Antibody Fv designs against a Bacteroidales UBA domain-containing protein

The binder covers the N-terminal tip and first helix of a UBA domain-containing protein from Bacteroidales, and reaches the edge of a second helical stretch. Structures and changes in binding all come from computer prediction, and none has been measured.

Target: MTSKESALLAQMQDLGYSNGMIVTAMRILSQSKVAQDDALLYLYDEQPSESQFIDYVASLCVGKNQIELP

Starting Fv: VH: EVQLVQSGGDLVQPGGSLRLSCAVSGFPISKSEMTWVRQAPGRGLEWVSLIFGTGNTYYADSVKGRFTISRDNSKNTLYLQMNSLRVEDTAVYYCARARVSLGGGIYFEYWGQGTLVTVSS VL: DIQMTQSPSALSASVGDRVTITCQASQDIDDELNWYQQKPGKAPKLLIYDATKLKTGVPSRFSGGGSGTDFTFTISSLQPEDIATYYCHQDYDYPLTFGQGTKVELK

Predicted complex (target, then binder):
Amino acid sequence: MTSKESALLAQMQDLGYSNGMIVTAMRILSQSKVAQDDALLYLYDEQPSESQFIDYVASLCVGKNQIELP
Amino acid sequence: EVQLVQSGGDLVQPGGSLRLSCAVSGFPISKSEMTWVRQAPGRGLEWVSLIFGTGNTYYADSVKGRFTISRDNSKNTLYLQMNSLRVEDTAVYYCARARVSLGGGIYFEYWGQGTLVTVSS
Amino acid sequence: DIQMTQSPSALSASVGDRVTITCQASQDIDDELNWYQQKPGKAPKLLIYDATKLKTGVPSRFSGGGSGTDFTFTISSLQPEDIATYYCHQDYDYPLTFGQGTKVELK
């Protein structure tokens, strides 16, 4: 585990996200460093609801970085 | 005024146990990242363990399974429980407040004064 | 584990000299590198984080540079109070690891 992954995990826990969603999001984000950077800034800046973050992560899977749903 | 005041260092025999304390004032440890770093006499720095405000913990391989990082939020105090001590654990132990940068990096901002642990027959 | 190698292990310089210390990571760590100063009998003190960012209150004669695997730490004009041991520290991957240190002495 990298320090960036540990920071992502901690921030999603601080926002109160469900454990199942956190696990899924971490799997998806592990596919791209760029996605991890963007997600961390989004989590810090916007402090999104769980449903907003689900939509955000789903949008990464439609993009050109070939991120796939597990 | 941020202060980290350490205690609990001692001389112990191999196989023994010891608990180090780091009493914090100036910020709440319940919402902070905290770490232990050690330095063997005449040697360099070695990271030991880290705890997030959320309670997640991380350990160096050399101490995993023997050492436990914990805190008591009501006393604003960080602990390091050290079991199955070995001669190579002899060091000055520092507690520190960690910070997480926007890029997810982890740096050690404020440090305690250090406490000596000696493991010897 | 990511190994951090500092060079040199020790150096002597005069007041006013430019001092440069290098740190090499065993793999690409982006900019996830910090620099600490430690005086004898004292705790370390953070100077630089994220390779180049000066902590508030640290004098501007200190600077950091590099990315990837090769990093530099520079004191533009050495002062007597800068006599210390300096450590690099990677915070990219667990376990977090330090370089072996560089002792800076007055000539």

Numbering is sequential along each chain, and binder residues are labelled heavy or light. At the start, CDR-H2 lies along target S6, A7, A10 and Q13, CDR-H3 and CDR-L3 meet around target S3, and CDR-L1 reaches target K33. Each design makes two swaps in the baseline, the best sequence so far, and is compared with it.

Design 1 combines light D30Q and light D91E. Light D30 forms a salt bridge with target K33, and light D91 has a backbone hydrogen bond with target S3. Predicted affinity falls, and the baseline stays. Light E91 keeps its bond, light Q30 hydrogen-bonds to target K4, and light E32 gains a bond to target S3. These neutral-partner bonds probably do not repay the lost salt bridge.

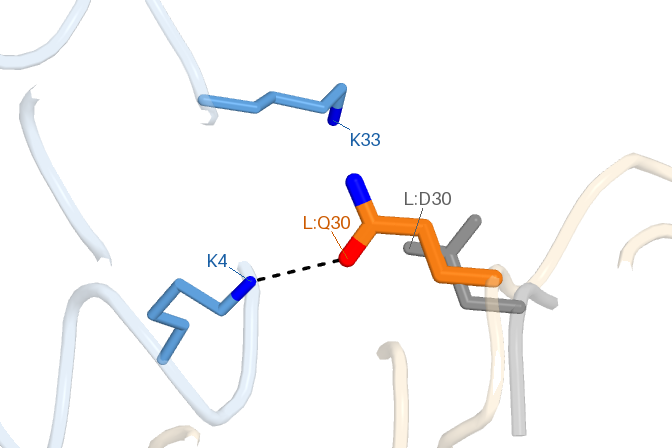
Light D30Q near target K4 and K33, with the old side chain gray, the new one orange and target residues blue. In every panel, a dashed line is a polar contact in that particular model; some don't hold up in repeat predictions, and the text doesn't count them.

Design 2 makes heavy G104T and light Y94D. Heavy G104 hydrogen-bonds to target S3 through its backbone, while light Y94 lies against target T2 and S6 and hydrogen-bonds to the latter. Predicted affinity falls sharply, and neither swap is kept. The complex cannot be placed reliably, so new contacts are unknown. Aspartate gives up the ring's broad surface, and threonine may crowd the glycine's turn.

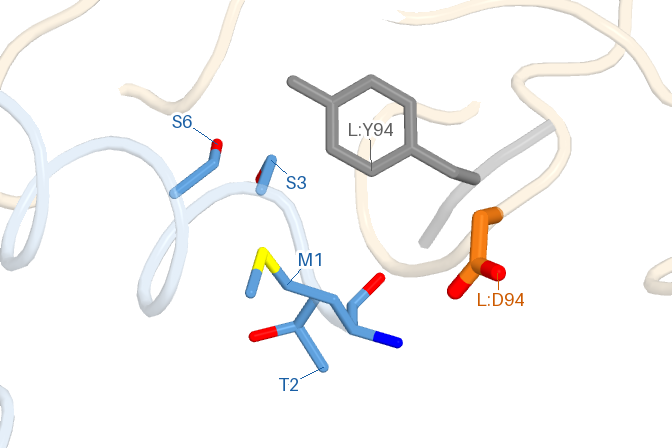
Light Y94D, overlaid on the earlier pose, with target M1, T2, S3 and S6.

Design 3 pairs heavy G104L with light E32K. Both old residues sit by target S3, the glycine bonded to it and the glutamate only grazing it. The result is a large fall in predicted affinity, with no dependable binding mode, and the pair is dropped. Leucine may lack room, or the new lysine may be repelled by target K4 and K33.

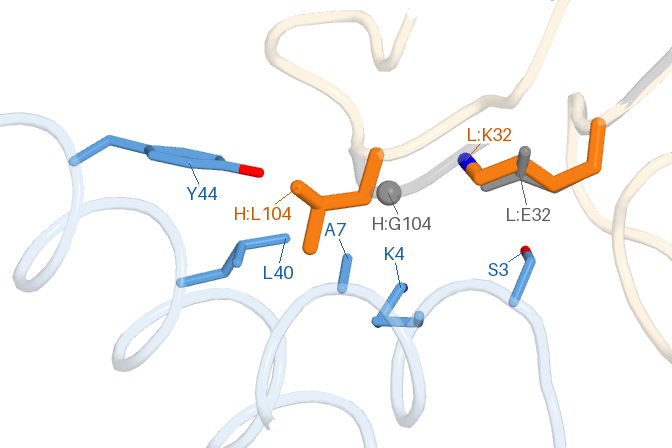
Heavy G104L and light E32K, overlaid on the earlier pose, with target S3, K4, A7, L40 and Y44.

Design 4 tries heavy T54D and light D93Y. Heavy T54 rests on target A10 and Q13 and hydrogen-bonds to the glutamine, and light D93 rests on target T2. Predicted affinity falls steeply, leaving the baseline unchanged and the variant's placement uncertain. Aspartate would bring like charge near target D14, and tyrosine may be too bulky beside the target's N-terminus.

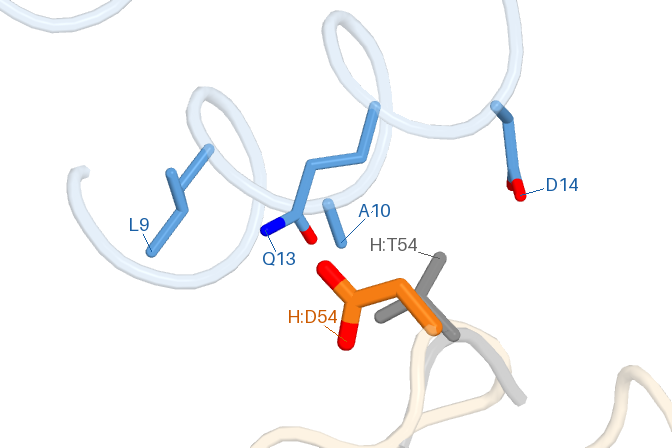
Heavy T54D, overlaid on the earlier pose, with target L9, A10, Q13 and D14.

Design 5 introduces heavy G103E and light Y94S. Heavy G103 skims target K4 and L40, and light Y94 covers target T2 and S6. Predicted affinity again falls a long way, and both swaps are discarded. There is no trustworthy structure to inspect. Serine retains a hydroxyl but lacks tyrosine's reach and surface, though the added glutamate could also be responsible.

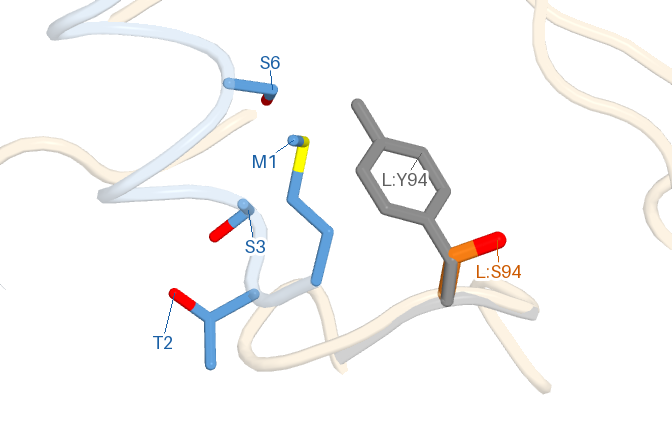
Light Y94S, overlaid on the earlier pose, with target M1, T2, S3 and S6.

Design 6 moves a hydroxyl between two rings with heavy F52Y and heavy Y58F. Heavy F52 sits against target S6, A7 and A10, and heavy Y58 against target M1 and S6. Predicted affinity falls heavily, so the baseline holds. The docking becomes uncertain, and the old contacts do not explain so large an effect. One possibility is that the alanine-rich helix face leaves no space for an extra hydroxyl.

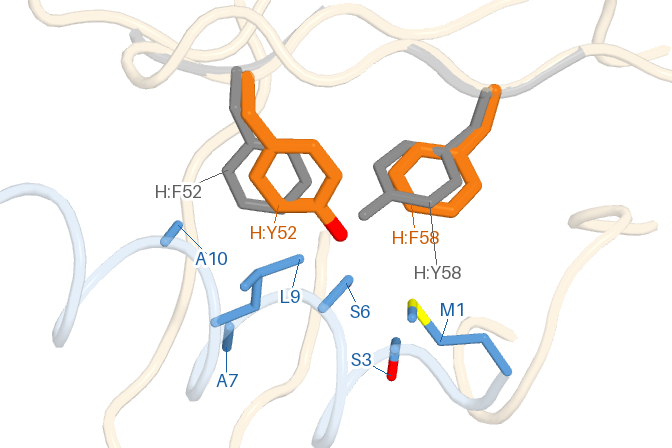
Heavy F52Y and Y58F, overlaid on the earlier pose, with target M1, S3, S6, A7, L9 and A10.

Design 7 carries heavy Y58N and heavy G104R, replacing the ring over target M1 and S6 and the glycine bonded to target S3. A steep fall in predicted affinity rules the pair out, and no clear arrangement emerges. Asparagine would cover less of the methionine, while arginine would put bulk and positive charge near target K4.

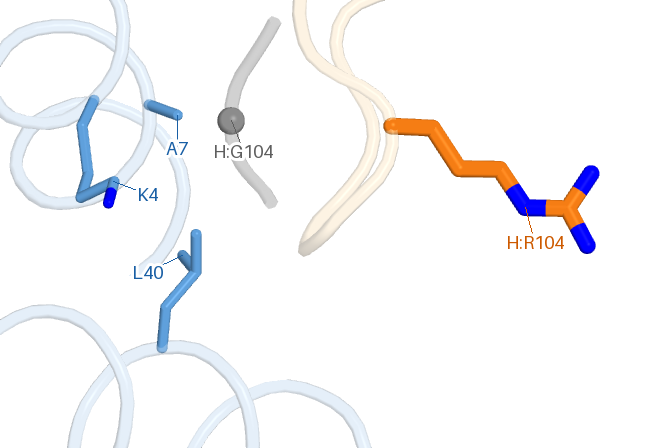
Heavy G104R, overlaid on the earlier pose, with target K4, A7 and L40.

Design 8 swaps both CDR-L3 tyrosines, with light Y92T and light Y94W. Light Y92 shares a main-chain hydrogen bond with target S3 and also bonds to target K33, while light Y94 contacts target T2 and S6. Predicted affinity falls far below the baseline, which stands. The fit is unresolved. Branched threonine may disturb the loop backbone, and tryptophan is wider than tyrosine and lacks its hydroxyl.

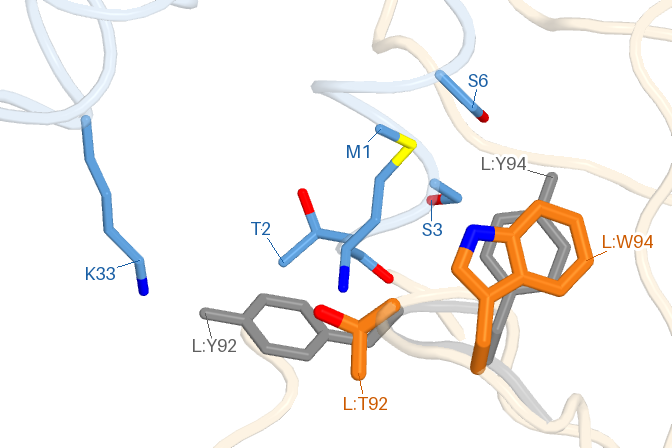
Light Y92T and Y94W, overlaid on the earlier pose, with target M1, T2, S3, S6 and K33.

Design 9 makes heavy G103S and light D93G. Heavy G103 is at the fringe of target K4 and L40, and light D93 leans on target T2. Predicted affinity rises, and this becomes the baseline. Heavy S103 remains marginal, and light G93 only brushes target M1, T2 and S3. However, light Y92 now rests on target T2, and light Y94 on target M1. Removing the aspartate may let its neighbours settle closer, although the serine's share cannot be separated out.

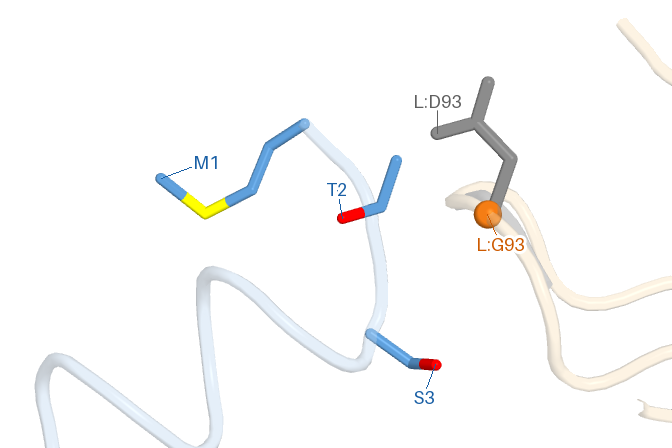
Light D93G with target M1, T2 and S3.

Design 10 combines heavy G104D and light Y92I. Both old residues make backbone hydrogen bonds with target S3, and the tyrosine also lies against target T2. Predicted affinity falls sharply, and the baseline remains design 9. No reliable complex results. A charged side chain in the heavy loop and a branched one in the light loop could each upset the bonding around target S3.

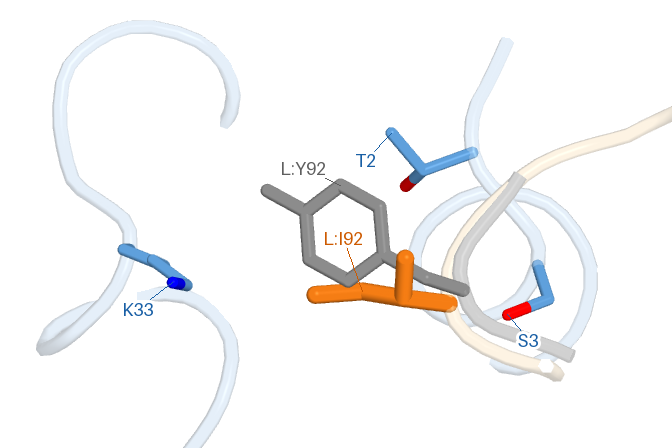
Light Y92I with target T2, S3 and K33.

Design 11 tests heavy T54M and light G93Y. The threonine contacts target A10 and Q13, and the glycine lies lightly against the target's first three residues. The fall in predicted affinity is large, the binding mode is unclear, and neither swap survives. Tyrosine at light 93 is shared with design 4, which suggests crowding there, but methionine may also be too long for its site.

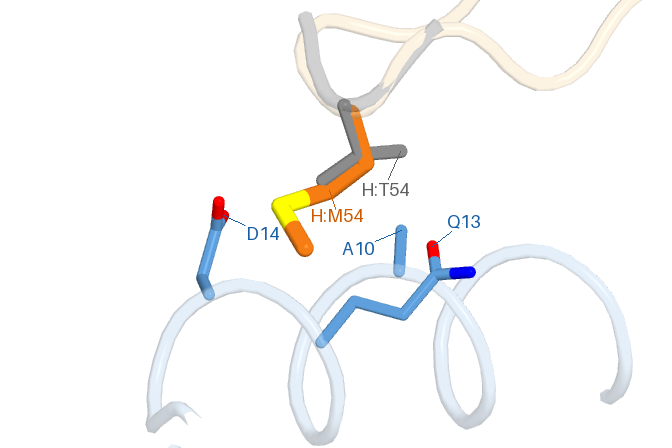
Heavy T54M, overlaid on the earlier pose, with target A10, Q13 and D14.

Design 12 pairs heavy T54V with heavy S101T. Heavy T54 touches target A10 and hydrogen-bonds to target Q13, while heavy S101 just reaches target Y44. Predicted affinity rises, and both swaps join the baseline. Heavy V54 loses the hydrogen bond but lies against target A10, Q13 and D14, and heavy T101 stays peripheral. Valine keeps threonine's shape with a methyl in place of the hydroxyl, which plausibly suits this helix face, though neither swap is tested alone.

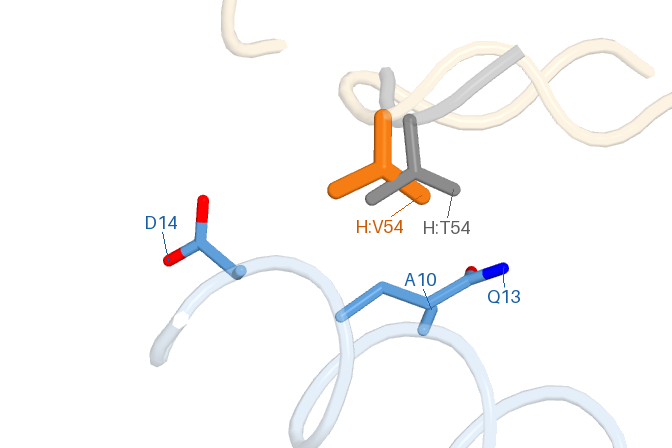
Heavy T54V with target A10, Q13 and D14.

Design 13 introduces heavy V100Y and light Y92H. Heavy V100 grazes target A7 and Y44, and light Y92 holds target T2 and S3. Predicted affinity falls steeply, so design 12 stays the baseline. The variant has no well-defined placement. A ring may overfill the valine's space, and the smaller, more polar histidine may cover target T2 less well.

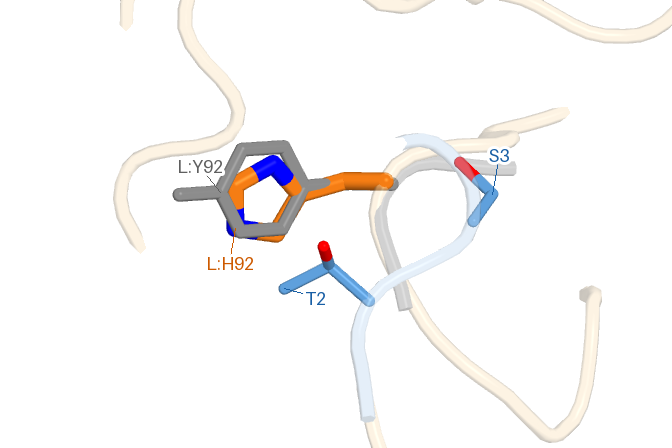
Light Y92H with target T2 and S3.

Design 14 makes heavy F52N and heavy G104D. The phenylalanine now lies on target S6 and A10, and the glycine still bonds to target S3. With a large fall in predicted affinity and an uncertain structure, the pair is set aside. Asparagine removes a flat nonpolar surface from the helix, but heavy G104D also appears in design 10 and could account for the loss itself.

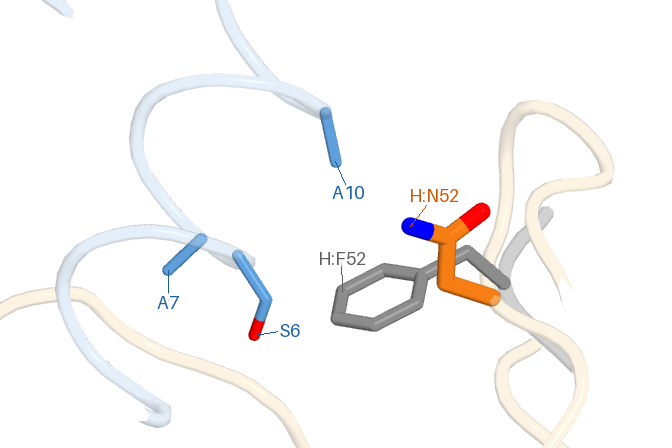
Heavy F52N, overlaid on the earlier pose, with target S6, A7 and A10.

Design 15 tries heavy G105A and light Y94N. Heavy G105 skims target S3. Light Y94 by now spans target M1, T2, S3 and S6, with a main-chain hydrogen bond to the first and another bond to the last. Predicted affinity falls heavily, and the baseline is retained. The docking is unreliable. Asparagine probably cannot span that surface, and alanine may constrain the glycine-rich loop.

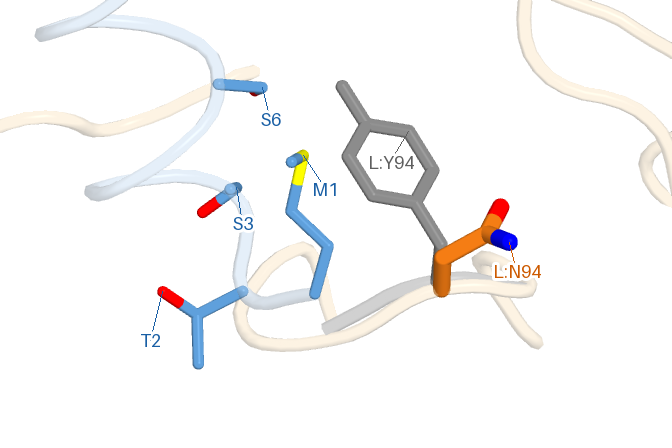
Light Y94N, overlaid on the earlier pose, with target M1, T2, S3 and S6.

Design 16 combines heavy L102F with heavy S103G, a return to the starting glycine. The leucine is loosely adjacent to target L40, L41 and Y44, and the serine to target K4 and L40. Predicted affinity falls, and neither swap is carried forward. Heavy F102 rests against target Y44, while heavy G103 stays marginal. The contacts do not explain the loss, though glycine might make the loop more flexible.

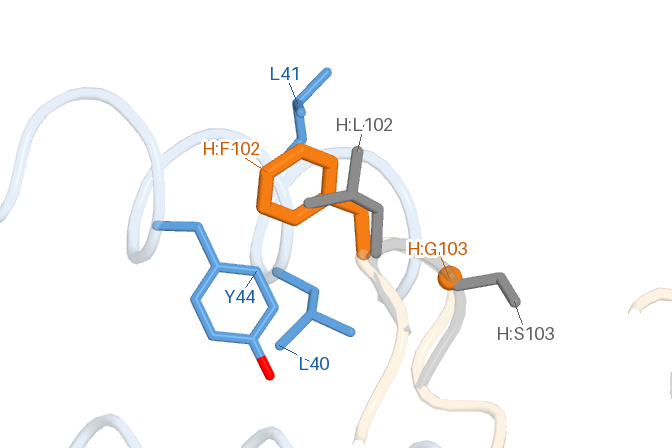
Heavy L102F and S103G with target L40, L41 and Y44.

Design 17 carries heavy G104P and light Y92L. Both old residues bond to target S3 through the backbone, and the tyrosine also covers target T2. Predicted affinity falls, leaving the baseline in place. Heavy P104 meets target K4 but loses the bond to target S3, perhaps because proline has no backbone NH. Light L92 keeps its backbone bonds but loses target T2, and heavy Y58 loses target M1. The complex still holds its shape, so glycine is not strictly required for docking.

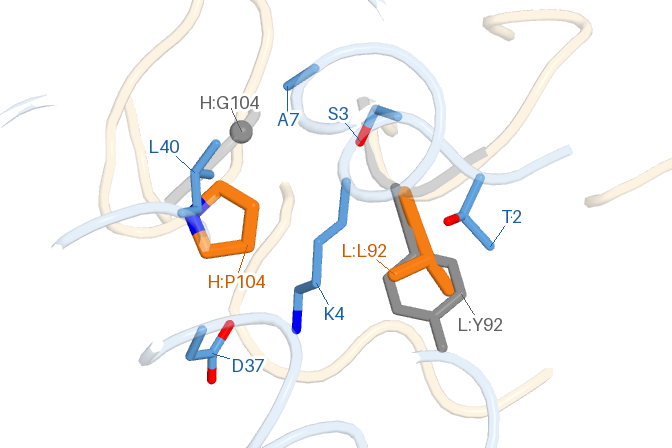
Heavy G104P and light Y92L with target T2, S3, K4, A7, D37 and L40.

Design 18 makes light D30Y and light Y94F, at the salt bridge to target K33 and the ring that hydrogen-bonds to target S6. Predicted affinity falls sharply, no convincing complex is found, and the pair is dropped. Two polar links are removed at once, so the loss of either the charge or the hydroxyl could be the cause.

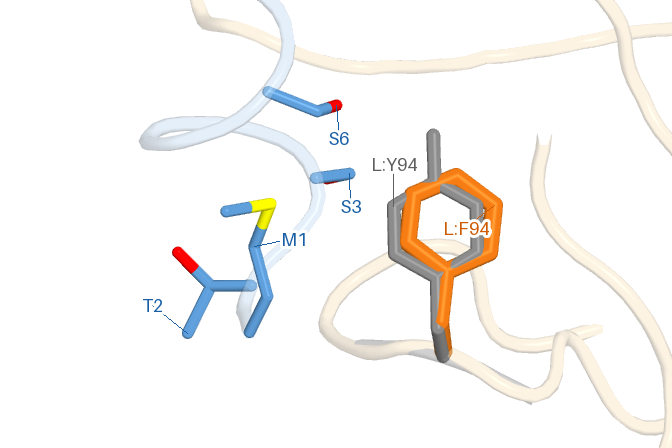
Light Y94F, overlaid on the earlier pose, with target M1, T2, S3 and S6.

The best overall is design 12, which carries heavy T54V, S101T and G103S and light D93G. Its predicted affinity is far above that of the start, and its interface is modelled with confidence.

Final Fv: VH: EVQLVQSGGDLVQPGGSLRLSCAVSGFPISKSEMTWVRQAPGRGLEWVSLIFGVGNTYYADSVKGRFTISRDNSKNTLYLQMNSLRVEDTAVYYCARARVTLSGGIYFEYWGQGTLVTVSS VL: DIQMTQSPSALSASVGDRVTITCQASQDIDDELNWYQQKPGKAPKLLIYDATKLKTGVPSRFSGGGSGTDFTFTISSLQPEDIATYYCHQDYGYPLTFGQGTKVELK

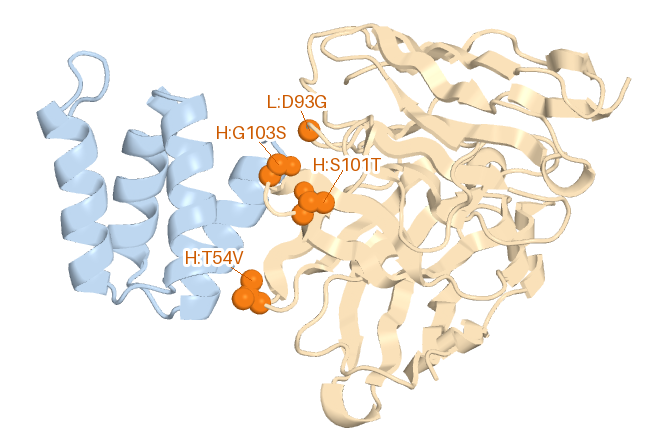
The final complex, with the target pale blue, the binder pale orange and side chains that differ from the start as orange spheres.

The predictions favor a binder that closes tightly around the target's N-terminus. Target S3 takes backbone hydrogen bonds from heavy G104, light D91 and light Y92, with heavy I106 alongside. Tyrosines at light 92, light 94 and heavy 58 cover target M1, T2 and S6, and glycine at light 93 appears to give them room. Along the helix, the favored residues are an aromatic heavy F52 over target A10, a compact nonpolar heavy V54, and heavy N56 as a hydrogen-bond partner for target Q13. Light D30 supplies the negative charge for target K33.

Because the swaps come in pairs, individual causes remain inferences. Even so, the predictions argue against replacing heavy G104, heavy F52, light D30 or the three tyrosines, against a bulky ring at light 93, and against long or acidic side chains at heavy 54. Small serine and threonine changes are accommodated at the edge of CDR-H3, whereas designs with larger side chains there all have lower predicted affinity.